The binder covered a largely helical face of its target, 3-isopropylmalate dehydratase from Flavobacteriaceae (possibly a single domain of it). Aromatic side chains clustered on this face, bordered by basic residues, a histidine-bearing loop and an exposed strand.

The target sequence: MIQIKDKNGENVEVANLTQAIEQADYFRNFAHSDKLFEKFDRKRQAYWQDMYEKLVAISNLDVEQTKK

The starting antibody Fv: VH: EVQLVESGGGLVQPGGSLRLSCAASGYISGNTFLNWVRQAPGKGLEWVGWILTNGPMRTYAADFKRRFTFSLDTSKSTAYLQMNSLRAEDTAVYYCAKDAHIRGIFNGYFDVWGQGTLVTVSS VL: DIQMTQSPSSLSASVGDRVTITCSASQDIDLVLNWYQQKPGKAPKVLIYFASSLQSGVPSRFSGSGSGTDFTLTISSLQPEDFATYYCQQMYNYPYTFGQGTKVEIK

Folding the sequences together gives this model.
């Protein structure tokens, strides 16, 4: 089971890398239509953008190793 | 329309283990945060952590990450909380609660709670 | 961790009274503050989310206000069914944290 440090330094357990990438991609693009949530949405998008990049980086290392 | 029902609570000795269940009925999307929250008798609410309902990710509050483990059986629409090395201070009612979603947008509050299951850790 | 402090811990009031409960966060949480009601033997139920948004089906006598660190729940005219304990909760950062609760008793 993969362990990722999130943007706040907390551990997140990843049981399925492909599904985790899909979920992080969904959340990093997530926004309310109501402007009241704009600051909240930017904060959440930044969190999930960071998570997405970390998960993709792990996936790319796997692909590079299997090419050889 | 969505309902959550916890079960599996009971009396256990210190150092023991117990597995709680959270059975869901009604529609819950796979991108929902399912949370565990506990309440010691006569005390307030304490967040334990969440698991995503499609299972790819989970996180725990720092005090629980060594002793508590979340899991899912998606075929039964049931989440589990495995508690190990139980202590007297773990005595509480344990709730599962879902983060609210409106049109696929979560709003940062718990809109559906189960009725809770009591765990008593006593010699 | 963000500490949430409620005041008062308990109160007694008459039907028809205006009741005010405060919640203070140990750091700026923007508007990411929820209020829950819990009756004895029952699970919590959300009343207010995002500081001031009223949940569907909740009576309009409940209102929330505040931003940053200081938040207020108000019951404009207390009813007998409002006997309960009220909790604030922040969901700005992990771990999510609750206030210690305010017990409201009807005289």
């Amino acid at each position: 089971m993969i362990q990722i440090k999130d943007k706040n330094g907390e551990n997140v357990e990843v049981a399925n890398l492909t599904q985790a990438i899909e979920q992080a991609d969904y959340f990093r693009n997530f926004a309310h239509s109501d402007k009241l949530f704009e600051k909240f949405d930017r904060k959440r998008q930044a969190y999930w953008q960071d998570m997405y990049e970390k998960l993709v980086a792990i996936s790319n290392l796997d692909v590079e190793q299997t090419k050889k | 329309e969505v309902q959550l029902v916890e079960s599996g609570g009971g009396l256990v000795q210190p150092g023991g283990s117990l597995r709680l269940s959270c059975a869901a009925s009604g529609y819950i999307s796979g991108n929902t945060f399912l949370n565990w929250v506990r309440q010691a008798p006569g005390k307030g609410l304490e967040w334990v952590g969440w698991i995503l309902t499609n299972g790819p990710m989970r996180t725990y509050a720092a005090d629980f990450k060594r002793r508590f483990t979340f899991s899912l059986d998606t075929s039964k629409s049931t989440a589990y909380l495995q508690m190990n090395s139980l202590r007297a201070e773990d005595t509480a009612v344990y709730y599962c609660a879902k983060d609210a979603h409106i049109r696929g947008i979560f709003n940062g509050y718990f809109d559906v709670w189960g009725q809770g299951t009591l765990v008593t850790v006593s010699s | 961790d963000i500490q949430m402090t409620q005041s008062p811990s308990s109160l007694s009031a008459s039907v028809g009274d205006r009741v005010t409960i405060t919640c203070s966060a140990s750091q700026d949480i923007d508007l990411v503050l929820n209020w829950y009601q819990q009756k004895p033997g029952k699970a919590p139920k959300v009343l207010i989310y995002f500081a001031s948004s009223l949940q569907s089906g909740v009576p309009s006598r409940f209102s929330g206000s505040g931003s940053g660190t200081d938040f207020t729940l108000t019951i404009s005219s207390l009813q007998p069914e409002d006997f309960a304990t009220y909790y604030c909760q922040q969901m700005y950062n992990y771990p999510y944290t609750f206030g210690q609760g305010t017990k409201v008793e009807i005289k």

Residues were numbered sequentially along each chain, not by an antibody scheme. Every structure and effect on binding here was a computational prediction, not a measurement. Each variant was compared with the parent sequence, meaning the best design up to that point.

The first variant was heavy-chain G108->F, at a CDR-H3 glycine with no lasting contact with the target. Once this mutation was made, the predicted interaction was strengthened, and the variant became the parent sequence. The new ring lay against target H32. Heavy-chain G104 gained a backbone hydrogen bond with target A31, heavy-chain N54 hydrogen-bonded to target Q23, and heavy-chain W50 reached target W48. Phenylalanine probably both added buried surface and steadied a flexible loop.

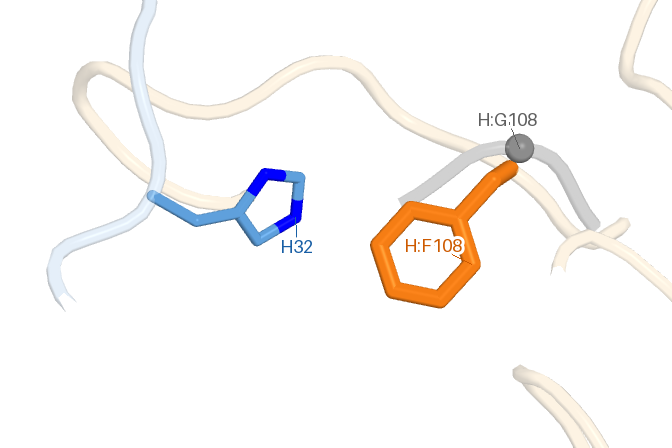
Heavy-chain G108->F beside target H32, with the old side chain in gray, the new one in orange and target residues in blue. In every panel, a dashed line is a polar contact in that particular model; the text counts only contacts that most of the models share.

Next came heavy-chain R58->M + light-chain Y94->F. The CDR-H2 arginine lay along target E13, backbone bonded to backbone, and the CDR-L3 tyrosine rested on target Y47. Scoring the pair suggested poorer binding, and it was dropped. Methionine kept only the backbone bond, phenylalanine merely grazed target D6 and Y47, and the new hydrogen bonds to target Q23 and A31 disappeared. Removing a positive charge beside a glutamate may have hurt, as may losing the tyrosine hydroxyl.

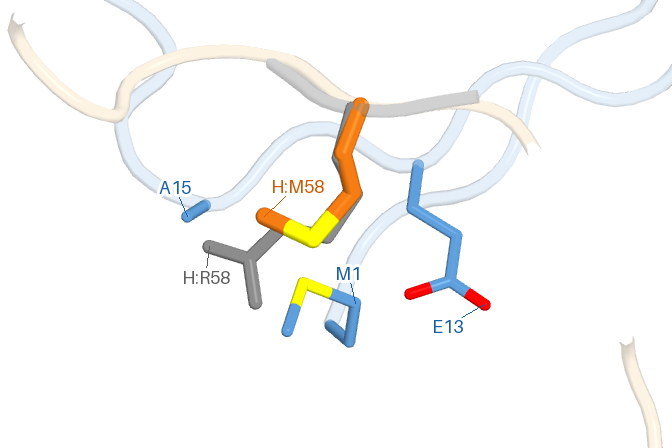
Heavy-chain R58->M with target M1, E13 and A15.

Heavy-chain L52->R replaced a CDR-H2 leucine nestled against target Q23 and F27. It was predicted to be strongly unfavorable for binding and was discarded. The complex could no longer be modelled reliably, so no new contacts could be read. A long, charged side chain probably fitted badly in a snug, partly nonpolar site.

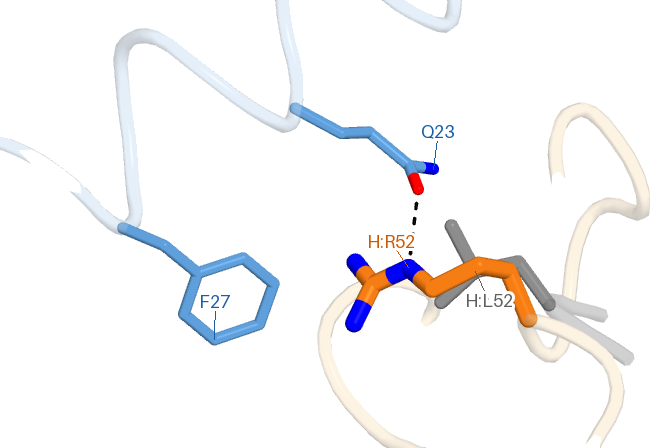
Heavy-chain L52->R with target Q23 and F27.

Light-chain L31->T altered a CDR-L1 leucine that touched target L36. With this mutation, the modelled interaction was undermined, and the parent sequence stayed. Threonine made no persistent contact. Although light-chain Y92 gained a backbone hydrogen bond to target R44, light-chain D1 came near the similarly charged target E10. The shorter, more polar side chain likely gave up a useful hydrophobic contact.

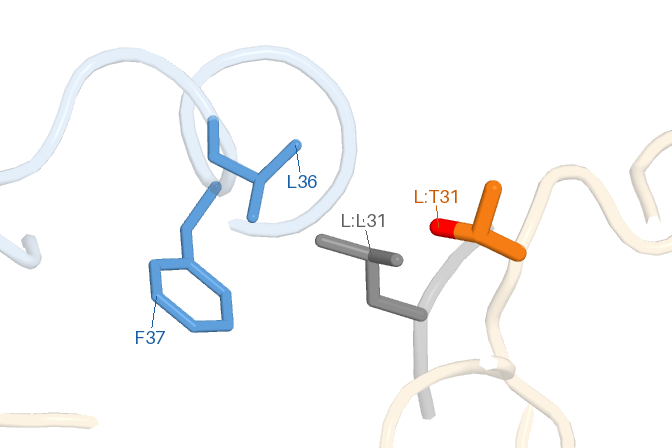
Light-chain L31->T with target L36 and F37.

Heavy-chain L52->I + light-chain D28->A changed the leucine against target Q23 and F27 along with a CDR-L1 aspartate that formed a salt bridge with target K39. Scoring this variant suggested much poorer binding, and it was set aside. Isoleucine kept the same neighbors, heavy-chain P56 gained contact with target Q23, and alanine lost the salt bridge. Isoleucine branches closer to the backbone than leucine and may have strained the fit, but the contacts did not settle which mutation was responsible.

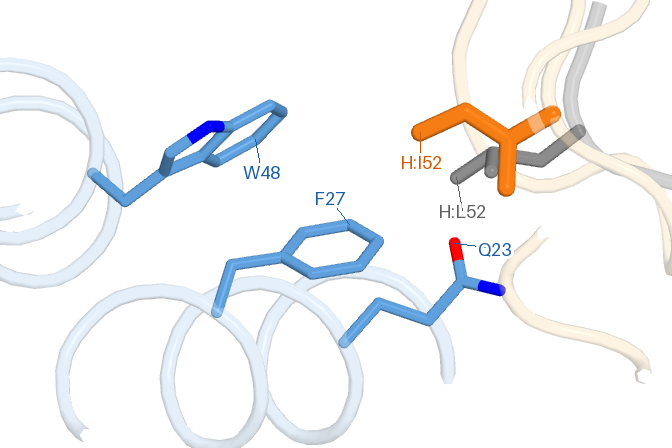
Heavy-chain L52->I with target Q23, F27 and W48.

In heavy-chain P56->Y + light-chain D28->E, the same aspartate changed together with a CDR-H2 proline that touched target Q19 and A20 and shared a backbone hydrogen bond with target A15. The combination was predicted to be favorable for binding, and both mutations entered the parent sequence. Tyrosine kept the backbone bond and lay against target N16 and Q19. Nearby, heavy-chain M57 reached target V14 and heavy-chain R58 formed a salt bridge with target E13. The glutamate made no stable contact, so the bridge to target K39 was dispensable here. Better seating of CDR-H2 along the strand was a plausible explanation, though neither mutation was tested alone.

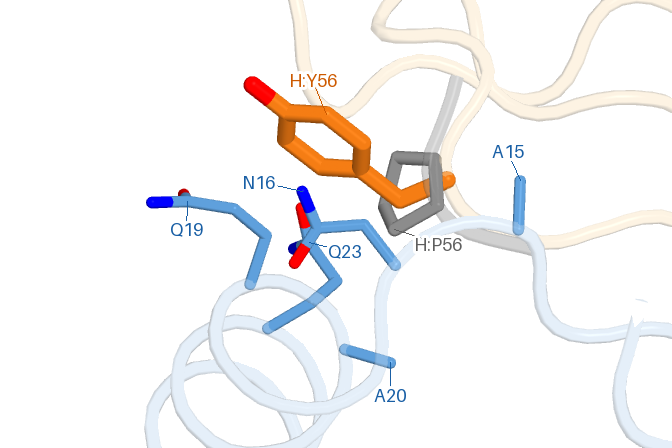
Heavy-chain P56->Y with target A15, N16, Q19, A20 and Q23.

Heavy-chain F33->Y + R58->F involved a CDR-H1 ring that touched target F27 and W48, and the arginine that now met target M1 as well as E13. Once these were made, the predicted interaction was severely undermined, and neither was kept. Tyrosine lost target W48. The new phenylalanine retained the arginine's neighbors and backbone bond but could not form its salt bridge, while heavy-chain M57 and T59 lost target V14 and V12, respectively. A hydroxyl in an aromatic pocket and a loosened hold on the strand could both have contributed.

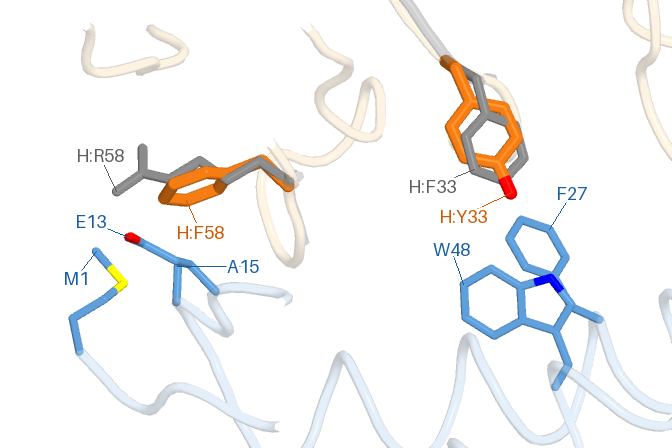
Heavy-chain R58->F + F33->Y with target M1, E13, A15, F27 and W48.

Heavy-chain L52->F + N54->R replaced the leucine beside target Q23 and F27 and the asparagine hydrogen-bonded to target Q23. Scoring them suggested far poorer binding, and the parent sequence stood. No dependable bound arrangement emerged. Two larger side chains may have crowded this spot. Every replacement of heavy-chain L52 had now fared badly, hinting that leucine's shape mattered, although only arginine had been tried alone.

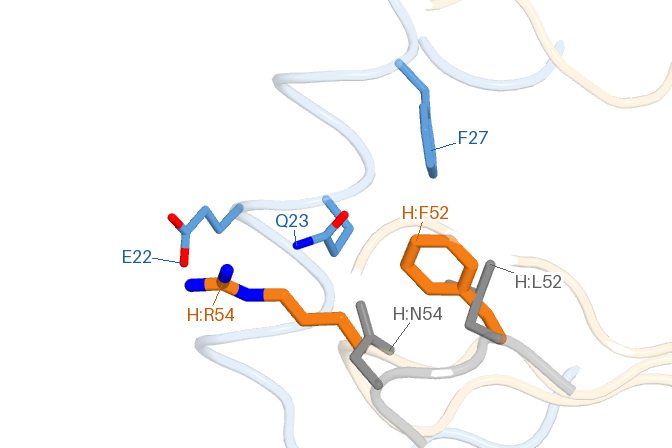
Heavy-chain L52->F + N54->R with target E22, Q23 and F27.

Light-chain V32->Y + F50->Y changed a CDR-L1 valine touching target F40 and a CDR-L2 phenylalanine set against target L36, F37 and F40. The pair was predicted to be unfavorable for binding and was not retained. Light-chain Y32 kept target F40, reached K43 and R44, and hydrogen-bonded to the K39 backbone, while light-chain D30 gained a salt bridge with that lysine. However, light-chain Y50 lost target L36, and heavy-chain R58 lost target M1. The added polar contacts may not have repaid the disturbance to a hydrophobic patch.

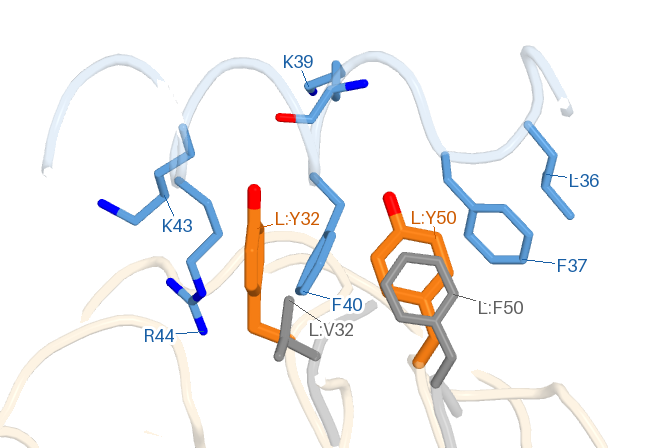
Light-chain F50->Y + V32->Y with target L36, F37, K39, F40, K43 and R44.

Light-chain M91->D altered a CDR-L3 residue with a backbone hydrogen bond to target R44. After this mutation, the predicted interaction was roughly preserved, and the parent sequence was kept. Aspartate retained the bond and added a salt bridge with the same arginine. Meanwhile, heavy-chain N31 lost target F27, heavy-chain F108 lost target H32, and heavy-chain K65 approached the positively charged target K5. These changes, or the cost of stripping water from a charge, may have cancelled the gain.

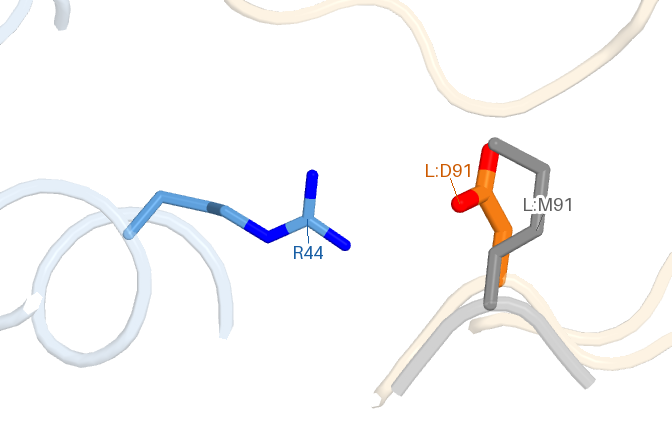
Light-chain M91->D with target R44.

Heavy-chain I105->E + light-chain S53->M paired a CDR-H3 isoleucine touching target H32 with a CDR-L2 serine that had no regular partner. Scoring this variant suggested better binding, and it became the parent sequence. Glutamate stayed against target H32, and methionine reached target F37. Heavy-chain F108 moved from target H32 and F37 to R44. Backbone hydrogen bonds formed from heavy-chain F106 to target H32 and from light-chain Y92 to target K43, while light-chain M91 lost its bond to target R44. Methionine may have extended the hydrophobic cover as CDR-H3 resettled, but the credit could not be divided.

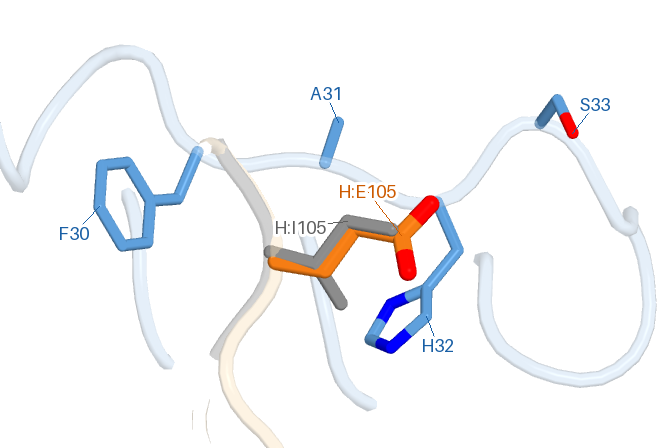
Heavy-chain I105->E with target F30, A31, H32 and S33.

Heavy-chain E105->M + F106->M replaced that glutamate beside target H32 and the adjacent ring, which sat among target F27, F30, F40, R44 and W48 and made a backbone bond to H32. This was predicted to be highly unfavorable for binding and was dropped. Heavy-chain M105 only brushed target F30, and heavy-chain M106 retained just target F30 and R44. Heavy-chain G104 lost its bond to target A31, and heavy-chain F108 returned to its earlier partners. Flexible methionine probably could not fill the aromatic pocket as the ring had, though the lost glutamate may also have mattered.

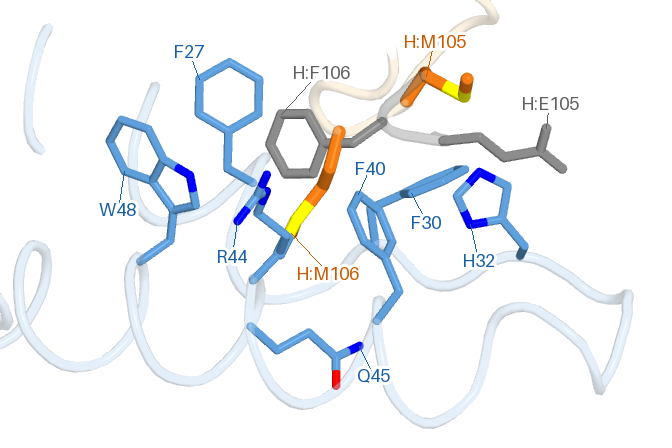
Heavy-chain F106->M + E105->M with target F27, F30, H32, F40, R44, Q45 and W48.

Heavy-chain F33->Y + R103->D combined the ring against target F27 and W48 with a CDR-H3 arginine that only skimmed target Y26. Once both were made, the modelled interaction was weakened, and the parent sequence remained. Aspartate gained a hydrogen bond to target Y26, but tyrosine again lost target W48. The same loss in both variants carrying this tyrosine suggested, without isolating it, that the hydroxyl was unwelcome.

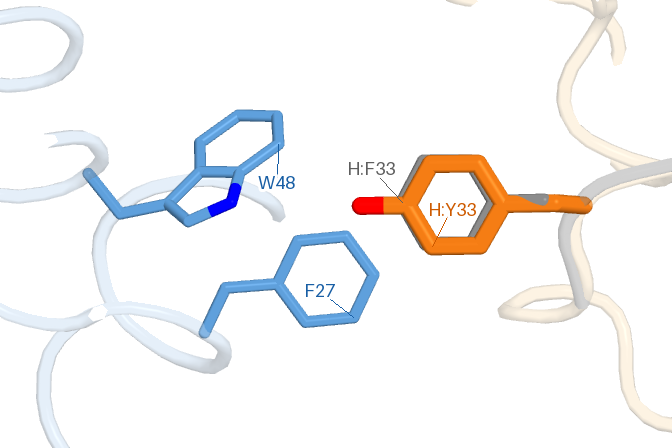
Heavy-chain F33->Y with target F27 and W48.

Heavy-chain G30->S + Y56->F changed a CDR-H1 glycine in faint contact with target Q23, and the tyrosine that touched target Q19 and bonded through its backbone to target A15. Scoring them suggested essentially unchanged binding, and they were not adopted. Serine found no consistent partner, while phenylalanine reproduced the tyrosine's contacts. The hydroxyl here apparently contributed little.

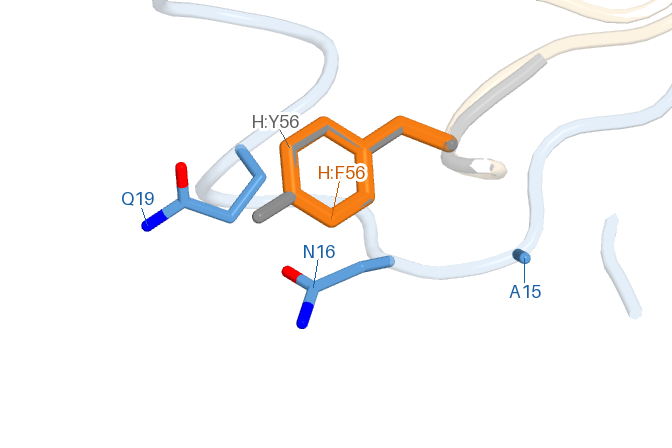
Heavy-chain Y56->F with target A15, N16 and Q19.

Light-chain V32->Q replaced the valine against target F40. It was predicted to be about neutral for binding, leaving the parent sequence in place. Glutamine also touched target F40, and light-chain D30 gained a salt bridge with target K39. Glutamine's methylene groups may have stood in for valine at this edge of the hydrophobic patch.

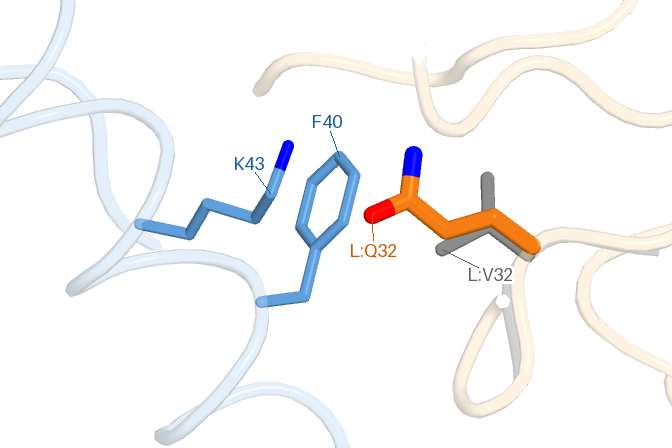
Light-chain V32->Q with target F40 and K43.

Light-chain Y92->R altered a CDR-L3 tyrosine that lay against target K43 and made a backbone hydrogen bond to it. With this mutation, the predicted interaction stayed close to that of the parent sequence, which was retained. Arginine brought a positive charge near target K43, and light-chain N93 lost its hydrogen bond to that lysine. Light-chain D30, however, formed salt bridges with target K39 and K43, perhaps compensating.

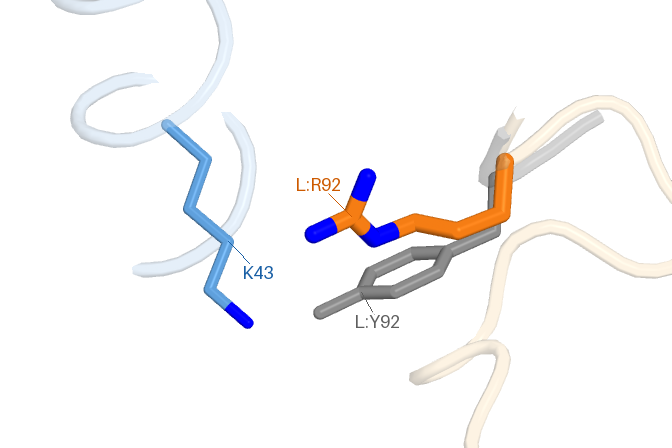
Light-chain Y92->R with target K43.

The best design overall carried heavy-chain P56->Y + I105->E + G108->F and light-chain D28->E + S53->M. Its interface was modelled with confidence, and it was predicted to bind far better than the starting design.

The final sequence: VH: EVQLVESGGGLVQPGGSLRLSCAASGYISGNTFLNWVRQAPGKGLEWVGWILTNGYMRTYAADFKRRFTFSLDTSKSTAYLQMNSLRAEDTAVYYCAKDAHIRGEFNFYFDVWGQGTLVTVSS VL: DIQMTQSPSSLSASVGDRVTITCSASQEIDLVLNWYQQKPGKAPKVLIYFASMLQSGVPSRFSGSGSGTDFTLTISSLQPEDFATYYCQQMYNYPYTFGQGTKVEIK

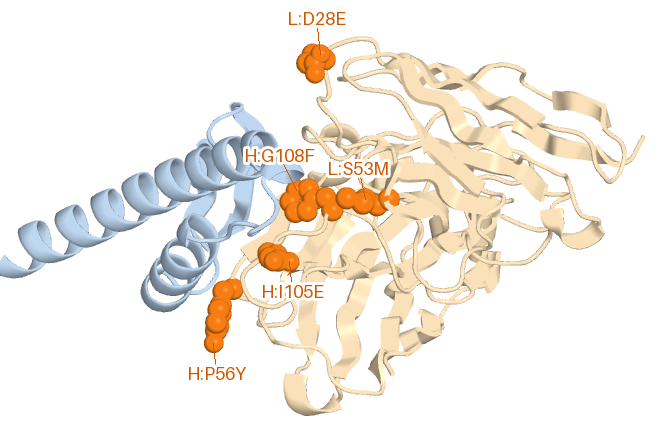
The whole final complex, with the target in pale blue, the binder in pale orange and side chains that differ from the start as orange spheres.

Taken together, the predictions favored a binder that covered the target's aromatic cluster with well-fitted nonpolar side chains. Heavy-chain F106 sat among target F27, F30, F40 and W48, flanked by heavy-chain F33 and L52, and heavy-chain F108 was preferred over glycine. Light-chain F50 and M53 covered the patch around target F37, and leucine was preferred over threonine at light-chain position 31.

Along the target strand, they favored backbone hydrogen bonds from CDR-H2, with an aromatic ring at heavy-chain position 56, nonpolar heavy-chain M57 against target V12 and V14, and positive heavy-chain R58 beside target E13. Heavy-chain N31 and N54 supplied amides for target Q23, while heavy-chain G104, E105 and N107 held the loop at target A31 and H32.

The predictions argued against replacing heavy-chain L52. On the evidence of paired mutations, they also discouraged adding hydroxyls to heavy-chain F33 or light-chain F50, giving up the heavy-chain F106 ring, or removing the charge of heavy-chain R58. The basic rim of target K39, K43 and R44 tolerated several substitutions, but no variant that added a salt bridge there improved predicted binding.